Student: The target is a DUF4258 domain-containing protein from a Spirochaetota bacterium, possibly just one domain of it.

Its sequence is: MTITQHCVKQMHNRGITNTMVELVQLFGYQVGDRLIMDKKQIQELLDEINELRHQLLKMYEKGGVAVVEKNGALITAFAIQKRIGKIKKQYKHAG

The starting minibinder is: MSFKNYSPEERKEAIQENVDAVDEGQDMLASGKYSDDERLAIRFDIMEKRMIMKENNAFSEFQAAMAKRWKEKKAAQ

Co-folded model of the target and the binder:
């Protein structure tokens, strides 16, 4: 997409970043020739991002999470740190 | 998805299919028939389709078609 020099200048003067434009292009609501993200739409995404951040922090604390999927069905899921713990336990008993 | 090997006709058809899908998704969001979780899934599906248009340098053509579709639907109501 081509950005006019006028648009670049207006964005600079208004504190609108390229990232903001991309978010509106991806998540905006179509009204005529405009794409719009209002406060409600932004807040809904913020709430989901915060939940995702929380879940990712939990996954990080577990050392990662893996899933096995076959034919559209989830077969199993496990914490990767738990697998490492099993390996350490084996070494302790052997050694 | 890549349009690299698409003929002009195939590219136009792919863009139109995305217009139809995104338009339908936006109608679904407006309908009030879906749960919060379902609406979020619809919003992300629309986003993914828009990403495909951007990745294939088709976003401007896609957006022009989206605006045309909106205007036609408004006139029909």
């Amino acid at each position: 997409m081509t950005i006019t020099q006028h648009c670049v200048k207006q964005m600079h003067n208004r504190g609108i970043t390229n990232t903001m434009v991309e978010l509106v292009q991806l998540f905006g609501y179509q009204v005529g020739d405009r794409l719009i993200m209002d406060k409600k739409q932004i807040q809904e995404l913020l709430d989901e991002i915060n939940e995702l951040r929380h879940q990712l922090l939990k996954m990080y604390e577990k050392g990662g999470v893996a899933v096995v999927e076959k034919n559209g069905a989830l077969i199993t899921a496990f914490a990767i740190q738990k697998r490492i713990g099993k390996i350490k336990k084996q070494y302790k008993h052997a050694g | 998805m890549s349009f690299k090997n698409y003929s002009p006709e195939e590219r136009k058809e792919a863009i139109q299919e995305n217009v139809d899908a995104v338009d339908e998704g936006q109608d679904m969001l407006a309908s009030g028939k879906y749960s919060d979780d379902e609406r979020l899934a619809i919003r992300f599906d629309i986003m993914e389709k828009r990403m495909i248009m951007k990745e294939n340098n088709a976003f401007s053509e896609f957006q022009a078609a989206m605006a045309k579709r909106w205007k036609e639907k408004k006139a029909a109501q």

What is the site like?

Tutor: It spans a helical patch around Leu26 and Phe27, a strand and loop from Tyr29 to Leu35, and an acidic helix bearing Glu44, Asp47, Glu48 and Glu51. All structures and effects here are computed, not measured. Each variant mutates the best binder so far, the incumbent, and is compared with it.

Student: The binder's Gln63, in helix 3, hydrogen-bonds to the target's Gln30 and rests against Leu35. Would you keep a variant with leucine in place of Gln63?

Tutor: Drop it; predicted binding suffers. No reliable pose emerges. Leucine's side chain cannot hydrogen-bond to Gln30, which may explain the loss.

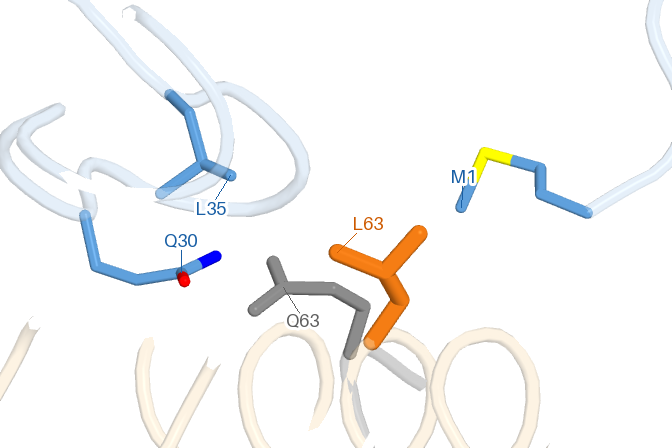
Leucine (orange) in place of Gln63 (gray), overlaid on the earlier pose, with target residues Met1, Gln30 and Leu35 in blue. Each close-up shows one of several predicted models, with close polar atoms joined by dashes; the description keeps to bonds found in a majority of the models.

Student: Trp70, further along helix 3, lies against the target's Val31 and Gly32. Is phenylalanine in place of Trp70 predicted to let the binder engage more strongly?

Tutor: No, about as strongly, by prediction, so tryptophan stays. Phenylalanine covers the same residues, suggesting that a smaller aromatic ring suffices.

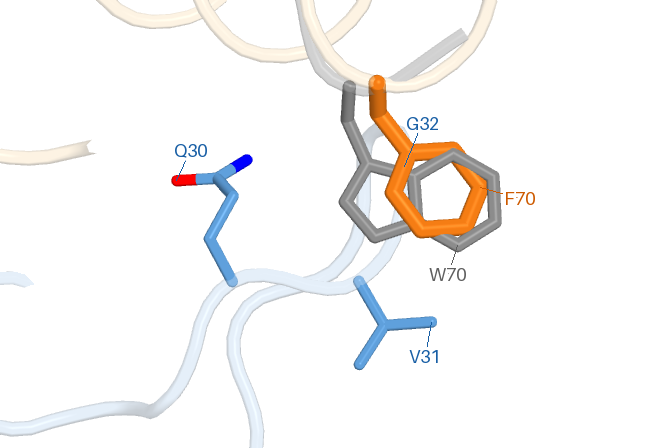
Phenylalanine in place of Trp70, beside the target's Gln30, Val31 and Gly32.

Student: Arg43, in helix 2, forms a salt bridge with the target's Glu44 and touches Leu45. Would modelled binding be better or worse with tyrosine in place of Arg43?

Tutor: Worse, the prediction says, and the pose becomes uncertain. Tyrosine offers bulk but presumably cannot replace the positive charge that pairs with Glu44.

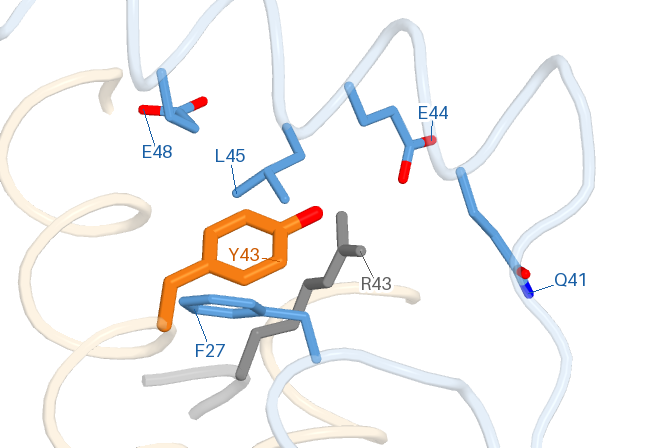
Tyrosine in place of Arg43, with the target's Phe27, Glu44, Leu45 and Glu48.

Student: Back to Gln63 and its target partners, Gln30 and Leu35. Is weaker binding predicted with isoleucine in place of Gln63?

Tutor: Yes, weaker binding is predicted, without a dependable pose. Like leucine, isoleucine lacks a polar tip, so the missing hydrogen bond is again the likely cause.

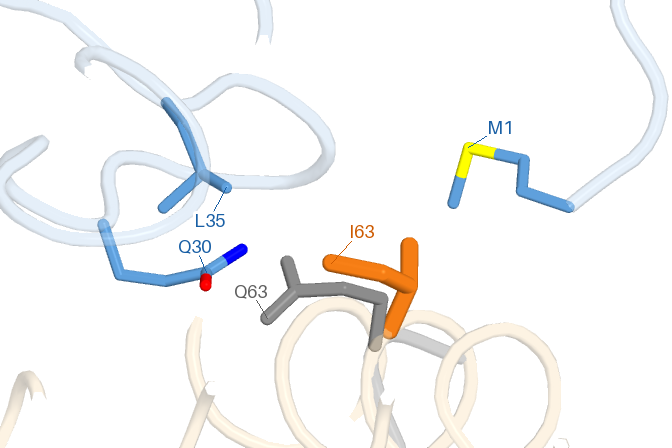
Isoleucine in place of Gln63, overlaid on the earlier pose near the target's Gln30 and Leu35.

Student: Arg50, in helix 2, hydrogen-bonds to the target's backbone at Leu26 and Gly28 and leans on Leu26. What is the net effect of leucine in place of Arg50?

Tutor: A net loss in predicted binding. The binder has no clear placement. Leucine might suit the greasy Leu26, but its side chain cannot donate hydrogen bonds to backbone oxygens.

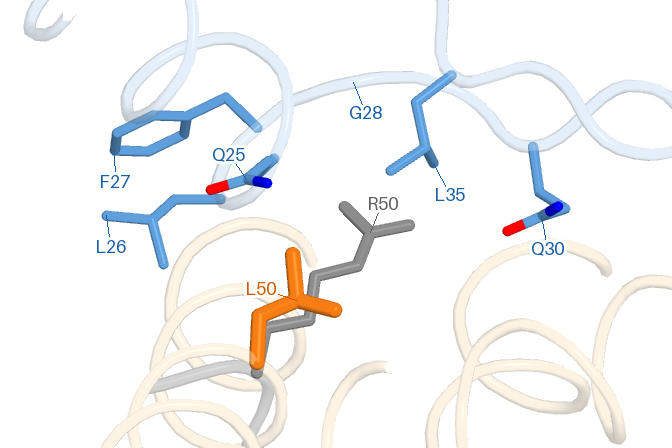
Leucine in place of Arg50, overlaid on the earlier pose near the target's Leu26 and Gly28.

Student: The binder's own Met1 sits in a loop, with no lasting target contact. Would you keep or drop glutamine in place of Met1?

Tutor: Keep it; predicted binding improves, and this variant becomes the incumbent. Glutamine makes no lasting contact either, so the contacts don't explain the gain.

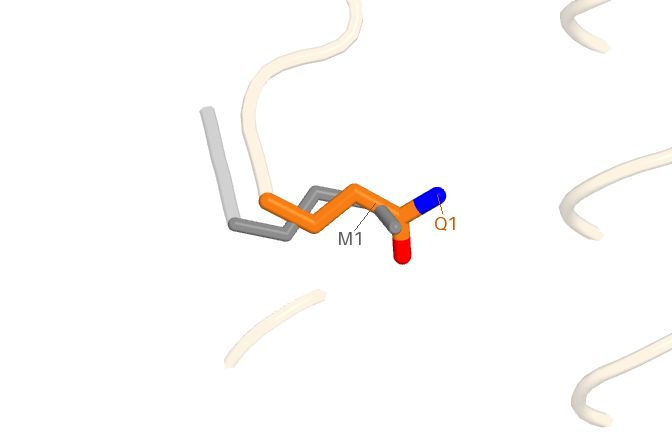
Glutamine in place of the binder's Met1, with no target residue near enough to draw.

Student: In this incumbent, Arg39 of helix 2 forms salt bridges with the target's Glu44 and Glu48, also lying against the latter. Is isoleucine in place of Arg39 expected to strengthen engagement?

Tutor: No, it is expected to engage less strongly, and no trustworthy pose appears. An uncharged side chain probably leaves those glutamates short of a partner.

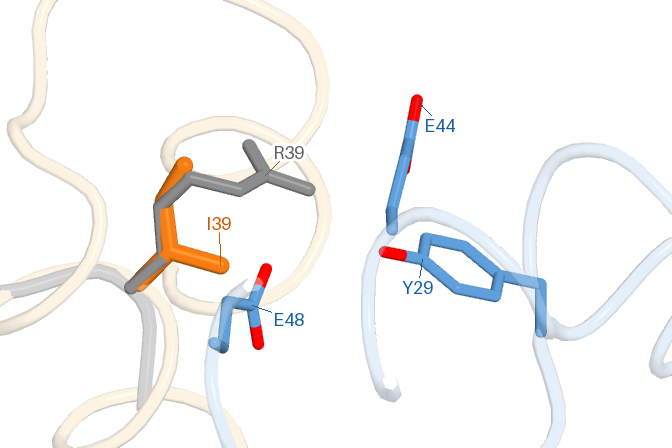
Isoleucine in place of Arg39, overlaid on the earlier pose near the target's Glu44 and Glu48.

Student: Ala67, in helix 3, nestles against the target's Asp33. Is computed binding better or worse with aspartate in place of Ala67?

Tutor: Worse, apparently, in the prediction, with the pose left in doubt. The mutation would put a larger, negative side chain beside Asp33, so repulsion or crowding is plausible.

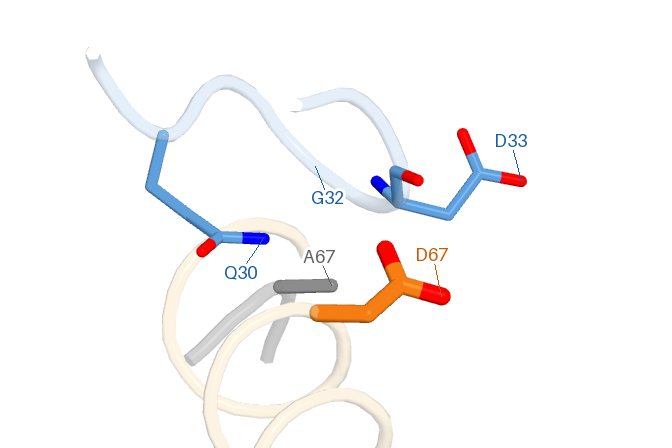
Aspartate in place of Ala67, with the target's Gln30, Gly32 and Asp33.

Student: Arg50 still holds the target's backbone at Leu26 and Gly28. Is weaker binding expected with glutamate in place of Arg50?

Tutor: Yes, far weaker binding is predicted, and no convincing pose is found. Backbone oxygens carry partial negative charge, so glutamate probably repels the groups that arginine bonds to.

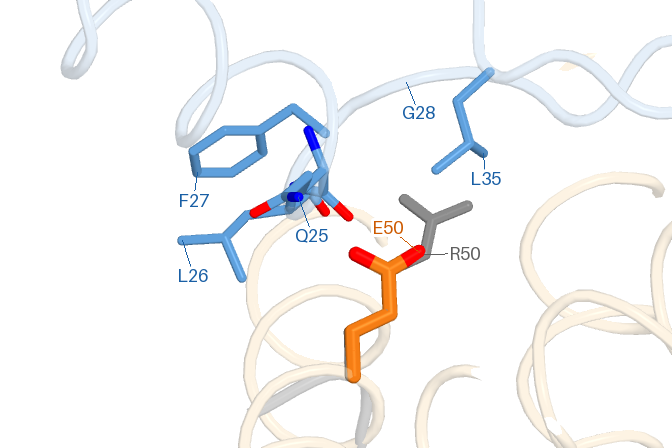
Glutamate in place of Arg50, overlaid on the earlier pose near the target's Leu26 and Gly28.

Student: Arg43 now pairs with the target's Glu44 and Glu48 and lies along Phe27, Leu45 and Glu48. What is the net effect of methionine in place of Arg43?

Tutor: A large net loss in predicted binding, with no settled pose. Methionine is long and flexible like arginine but neutral. Together with tyrosine, it suggests that packing here cannot substitute for charge.

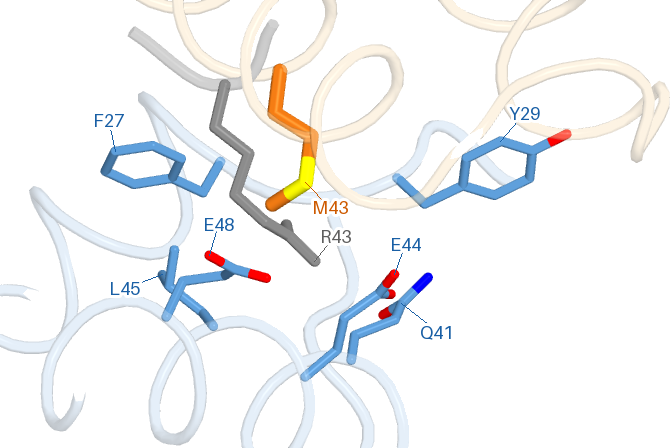
Methionine in place of Arg43, with the target's Phe27, Glu44, Leu45 and Glu48.

Student: Would you keep or drop arginine in place of Gln63, the partner of the target's Gln30 and Leu35?

Tutor: Either way; predicted binding doesn't shift, and glutamine stays. Arginine preserves the hydrogen bond to Gln30 and the contact with Leu35, and also bonds to the backbone of Asp33, without evident benefit. Set beside leucine and isoleucine, this suggests that the position needs a side chain able to bond to Gln30.

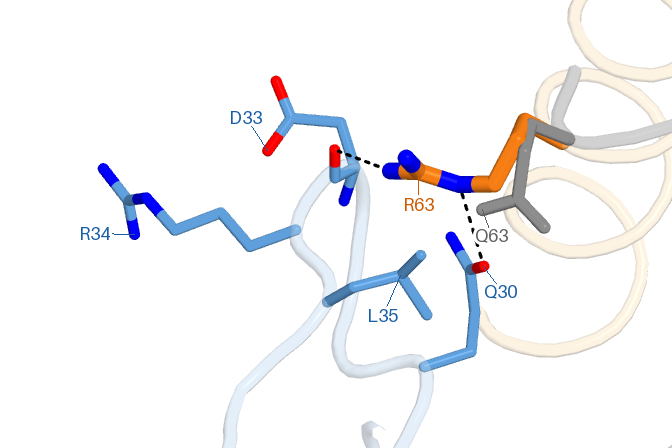
Arginine in place of Gln63, with the target's Gln30, Asp33 and Leu35.

Student: Asp37, early in helix 2, sits near the target's Glu51, which is also negative. Is leucine in place of Asp37 predicted to let the binder engage more strongly?

Tutor: Yes, more strongly, as modelled, making this the incumbent. Leucine settles against the target's Glu51 and Leu52, and the binder's Asp36 now touches Glu51 too. The gain could come from relieved repulsion, new hydrophobic packing, or both.

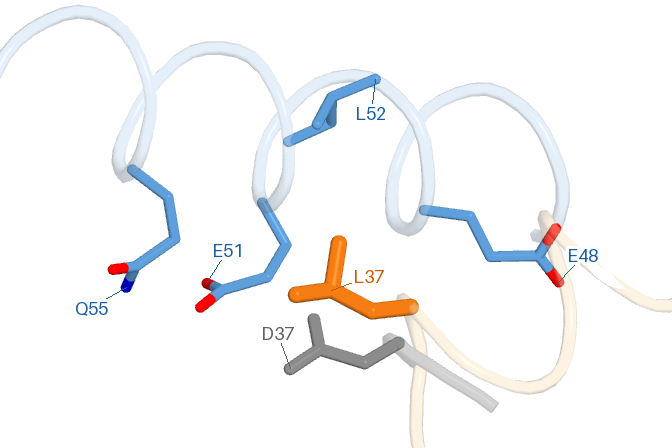
Leucine in place of Asp37, with the target's Glu48, Glu51, Leu52 and Gln55.

Student: That neighbor, Asp36, touches the target's Glu48 and Glu51, with its charge close to Glu51. Is modelled binding better or worse with lysine in place of Asp36?

Tutor: Better, by prediction, so lysine is carried forward. It lies against the target's Asp47, Glu48 and Glu51. No salt bridge is evident, but a positive charge probably suits this acidic patch better than a negative one.

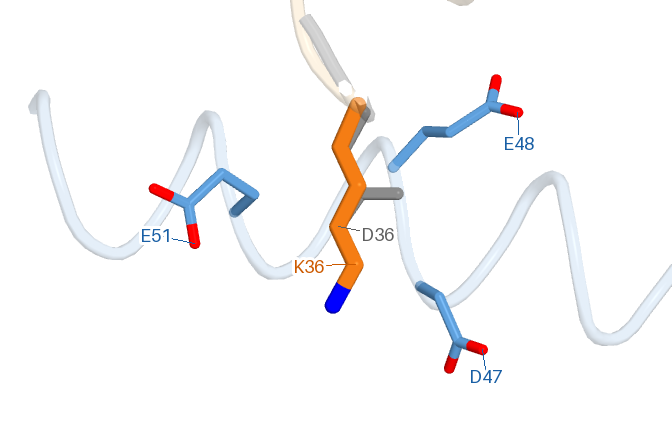
Lysine in place of Asp36, with the target's Asp47, Glu48 and Glu51.

Student: With Lys36 against the target's Asp47, Glu48 and Glu51, is weaker binding predicted for leucine in place of Lys36?

Tutor: Yes, weaker binding is expected, so lysine stays. Leucine touches the very same residues, which suggests that lysine contributes through its charge as well as its packing.

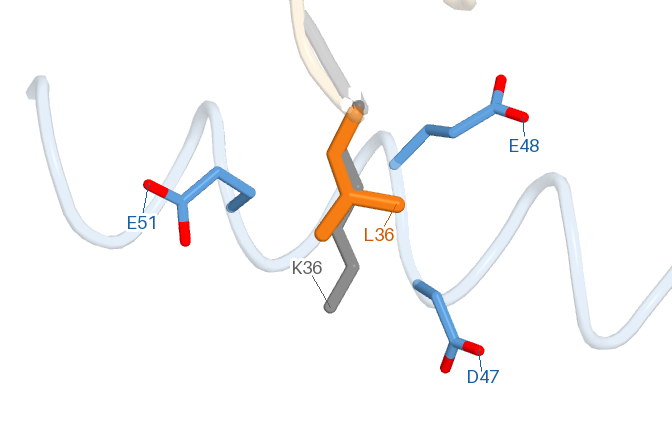
Leucine in place of Lys36, with the target's Asp47, Glu48 and Glu51.

Student: In the present incumbent, Arg50 retains its bonds to the target's backbone at Leu26 and Gly28. What is the net effect of leucine in place of Arg50 now?

Tutor: A large net loss in computed binding. Leucine still touches the target's Leu26, but the backbone bonds vanish. Elsewhere, the binder's Gln26, Phe44 and Ala67 lose their respective contacts with the target's Gln30 backbone, Phe27 and Asp33. Arginine's bonds may therefore help seat the wider interface.

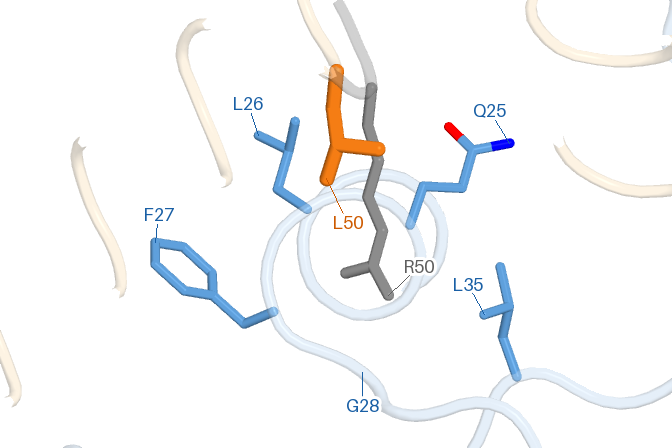
Leucine in place of Arg50, with the target's Gln25, Leu26, Phe27 and Gly28.

Student: Leu29, in helix 1, has no persistent target contact. Would you keep or drop aspartate in place of Leu29?

Tutor: Drop it; predicted binding suffers. Aspartate gains a hydrogen bond to the target's Tyr29 but brings negative charge near Glu48. The binder's Gln26 also switches its bond from the target's backbone at Gln30 to that at Gly28. Repulsion or this rearrangement may outweigh the new bond.

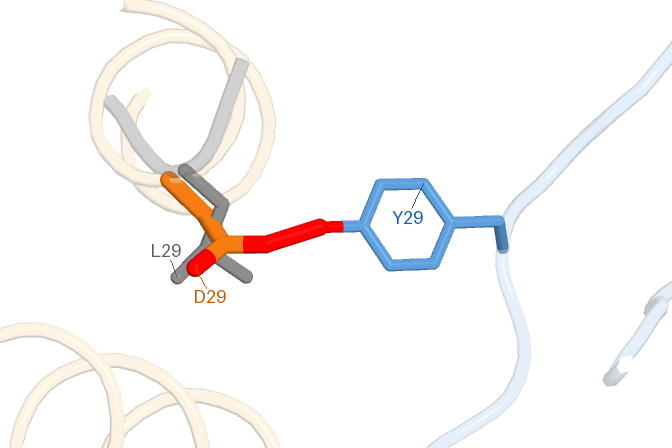
Aspartate in place of the binder's Leu29, beside the target's Tyr29.

Student: Leu40, in helix 2, fits against the target's Glu48, Ile49 and Leu52. Is glutamate in place of Leu40 expected to let the binder engage more strongly?

Tutor: No, far less strongly, according to the prediction. Glutamate touches only Glu48. The binder's Met51 picks up the target's Leu26, but Lys36 loses its hold on the acidic patch. A negative charge probably suits neither the hydrophobic Ile49 and Leu52 nor the acids around them.

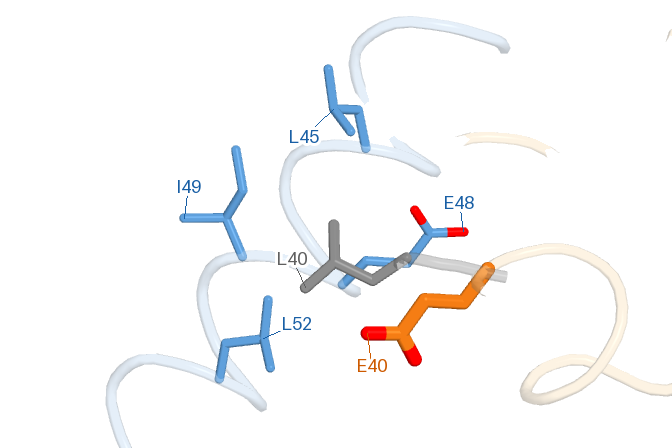
Glutamate in place of Leu40, with the target's Leu45, Glu48, Ile49 and Leu52.

Student: Would computed binding be better or worse with lysine in place of Arg50, which touches the target's Leu26 and bonds to its backbone there and at Gly28?

Tutor: Neither; predicted binding is similar, and arginine stays. Lysine still touches Leu26 and bonds to the target's backbone at Gln25 and Gly28, although the binder's Gln26 loses its bond to the Gln30 backbone and Ala67 leaves Asp33. Unlike leucine and glutamate, lysine is a long, positive hydrogen-bond donor, which seems to be what matters.

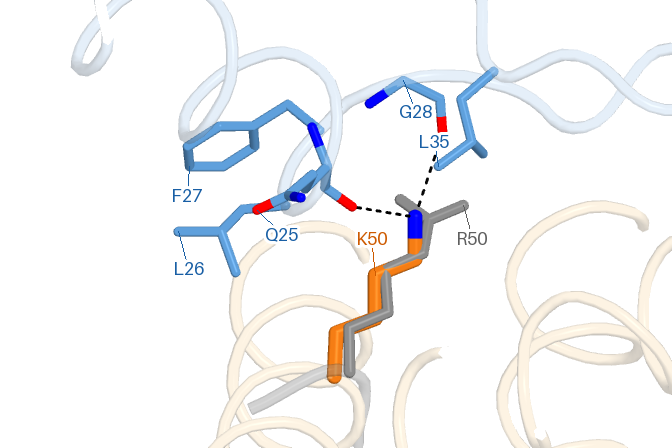
Lysine in place of Arg50, with the target's Gln25, Leu26 and Gly28.

Student: Which design comes out best overall?

Tutor: The one with glutamine in place of Met1, lysine in place of Asp36 and leucine in place of Asp37. Its predicted binding is far better than the starting design's, with a confidently modelled interface.

Its sequence is: QSFKNYSPEERKEAIQENVDAVDEGQDMLASGKYSKLERLAIRFDIMEKRMIMKENNAFSEFQAAMAKRWKEKKAAQ

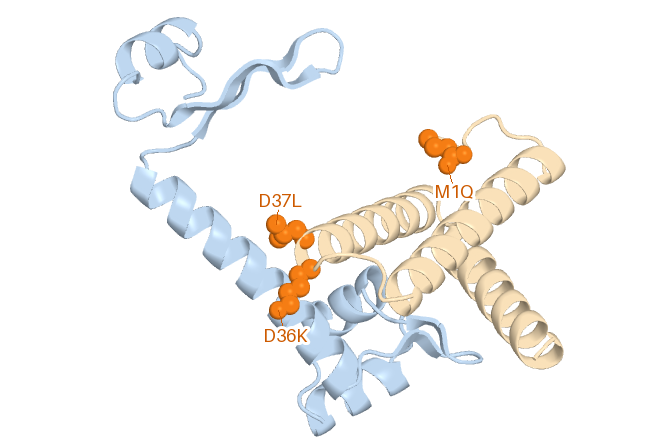
The final complex, with the target pale blue, the binder pale orange and the side chains that differ from the start as orange spheres.

Student: So what does this target want from a binder?

Tutor: The predictions favor a helix 2 that combines positive charge with hydrophobic packing. Arg39 and Arg43 pair with the target's Glu44 and Glu48, Lys36 faces the neighboring acids, and Leu37 and Leu40 cover Leu52, with Leu40 also reaching Ile49.

They also favor a long, positive donor at binder position 50, arginine or lysine, for the target's backbone around Gly28. Position 63 suits glutamine or arginine, bonding to the target's Gln30, and position 70 accepts tryptophan or phenylalanine. The binder's Phe44 and Met47 cover the target's Leu26 and Phe27 patch, though no variant tests them, and the benefit of Gln1 remains unexplained.

The predictions argue against neutral replacements for the charges at binder positions 36, 39, 43 and 50, and against purely hydrophobic side chains at 63. They also disfavor acidic residues at 29, 36, 37, 40, 50 and 67, where the target presents its own acids or backbone oxygens.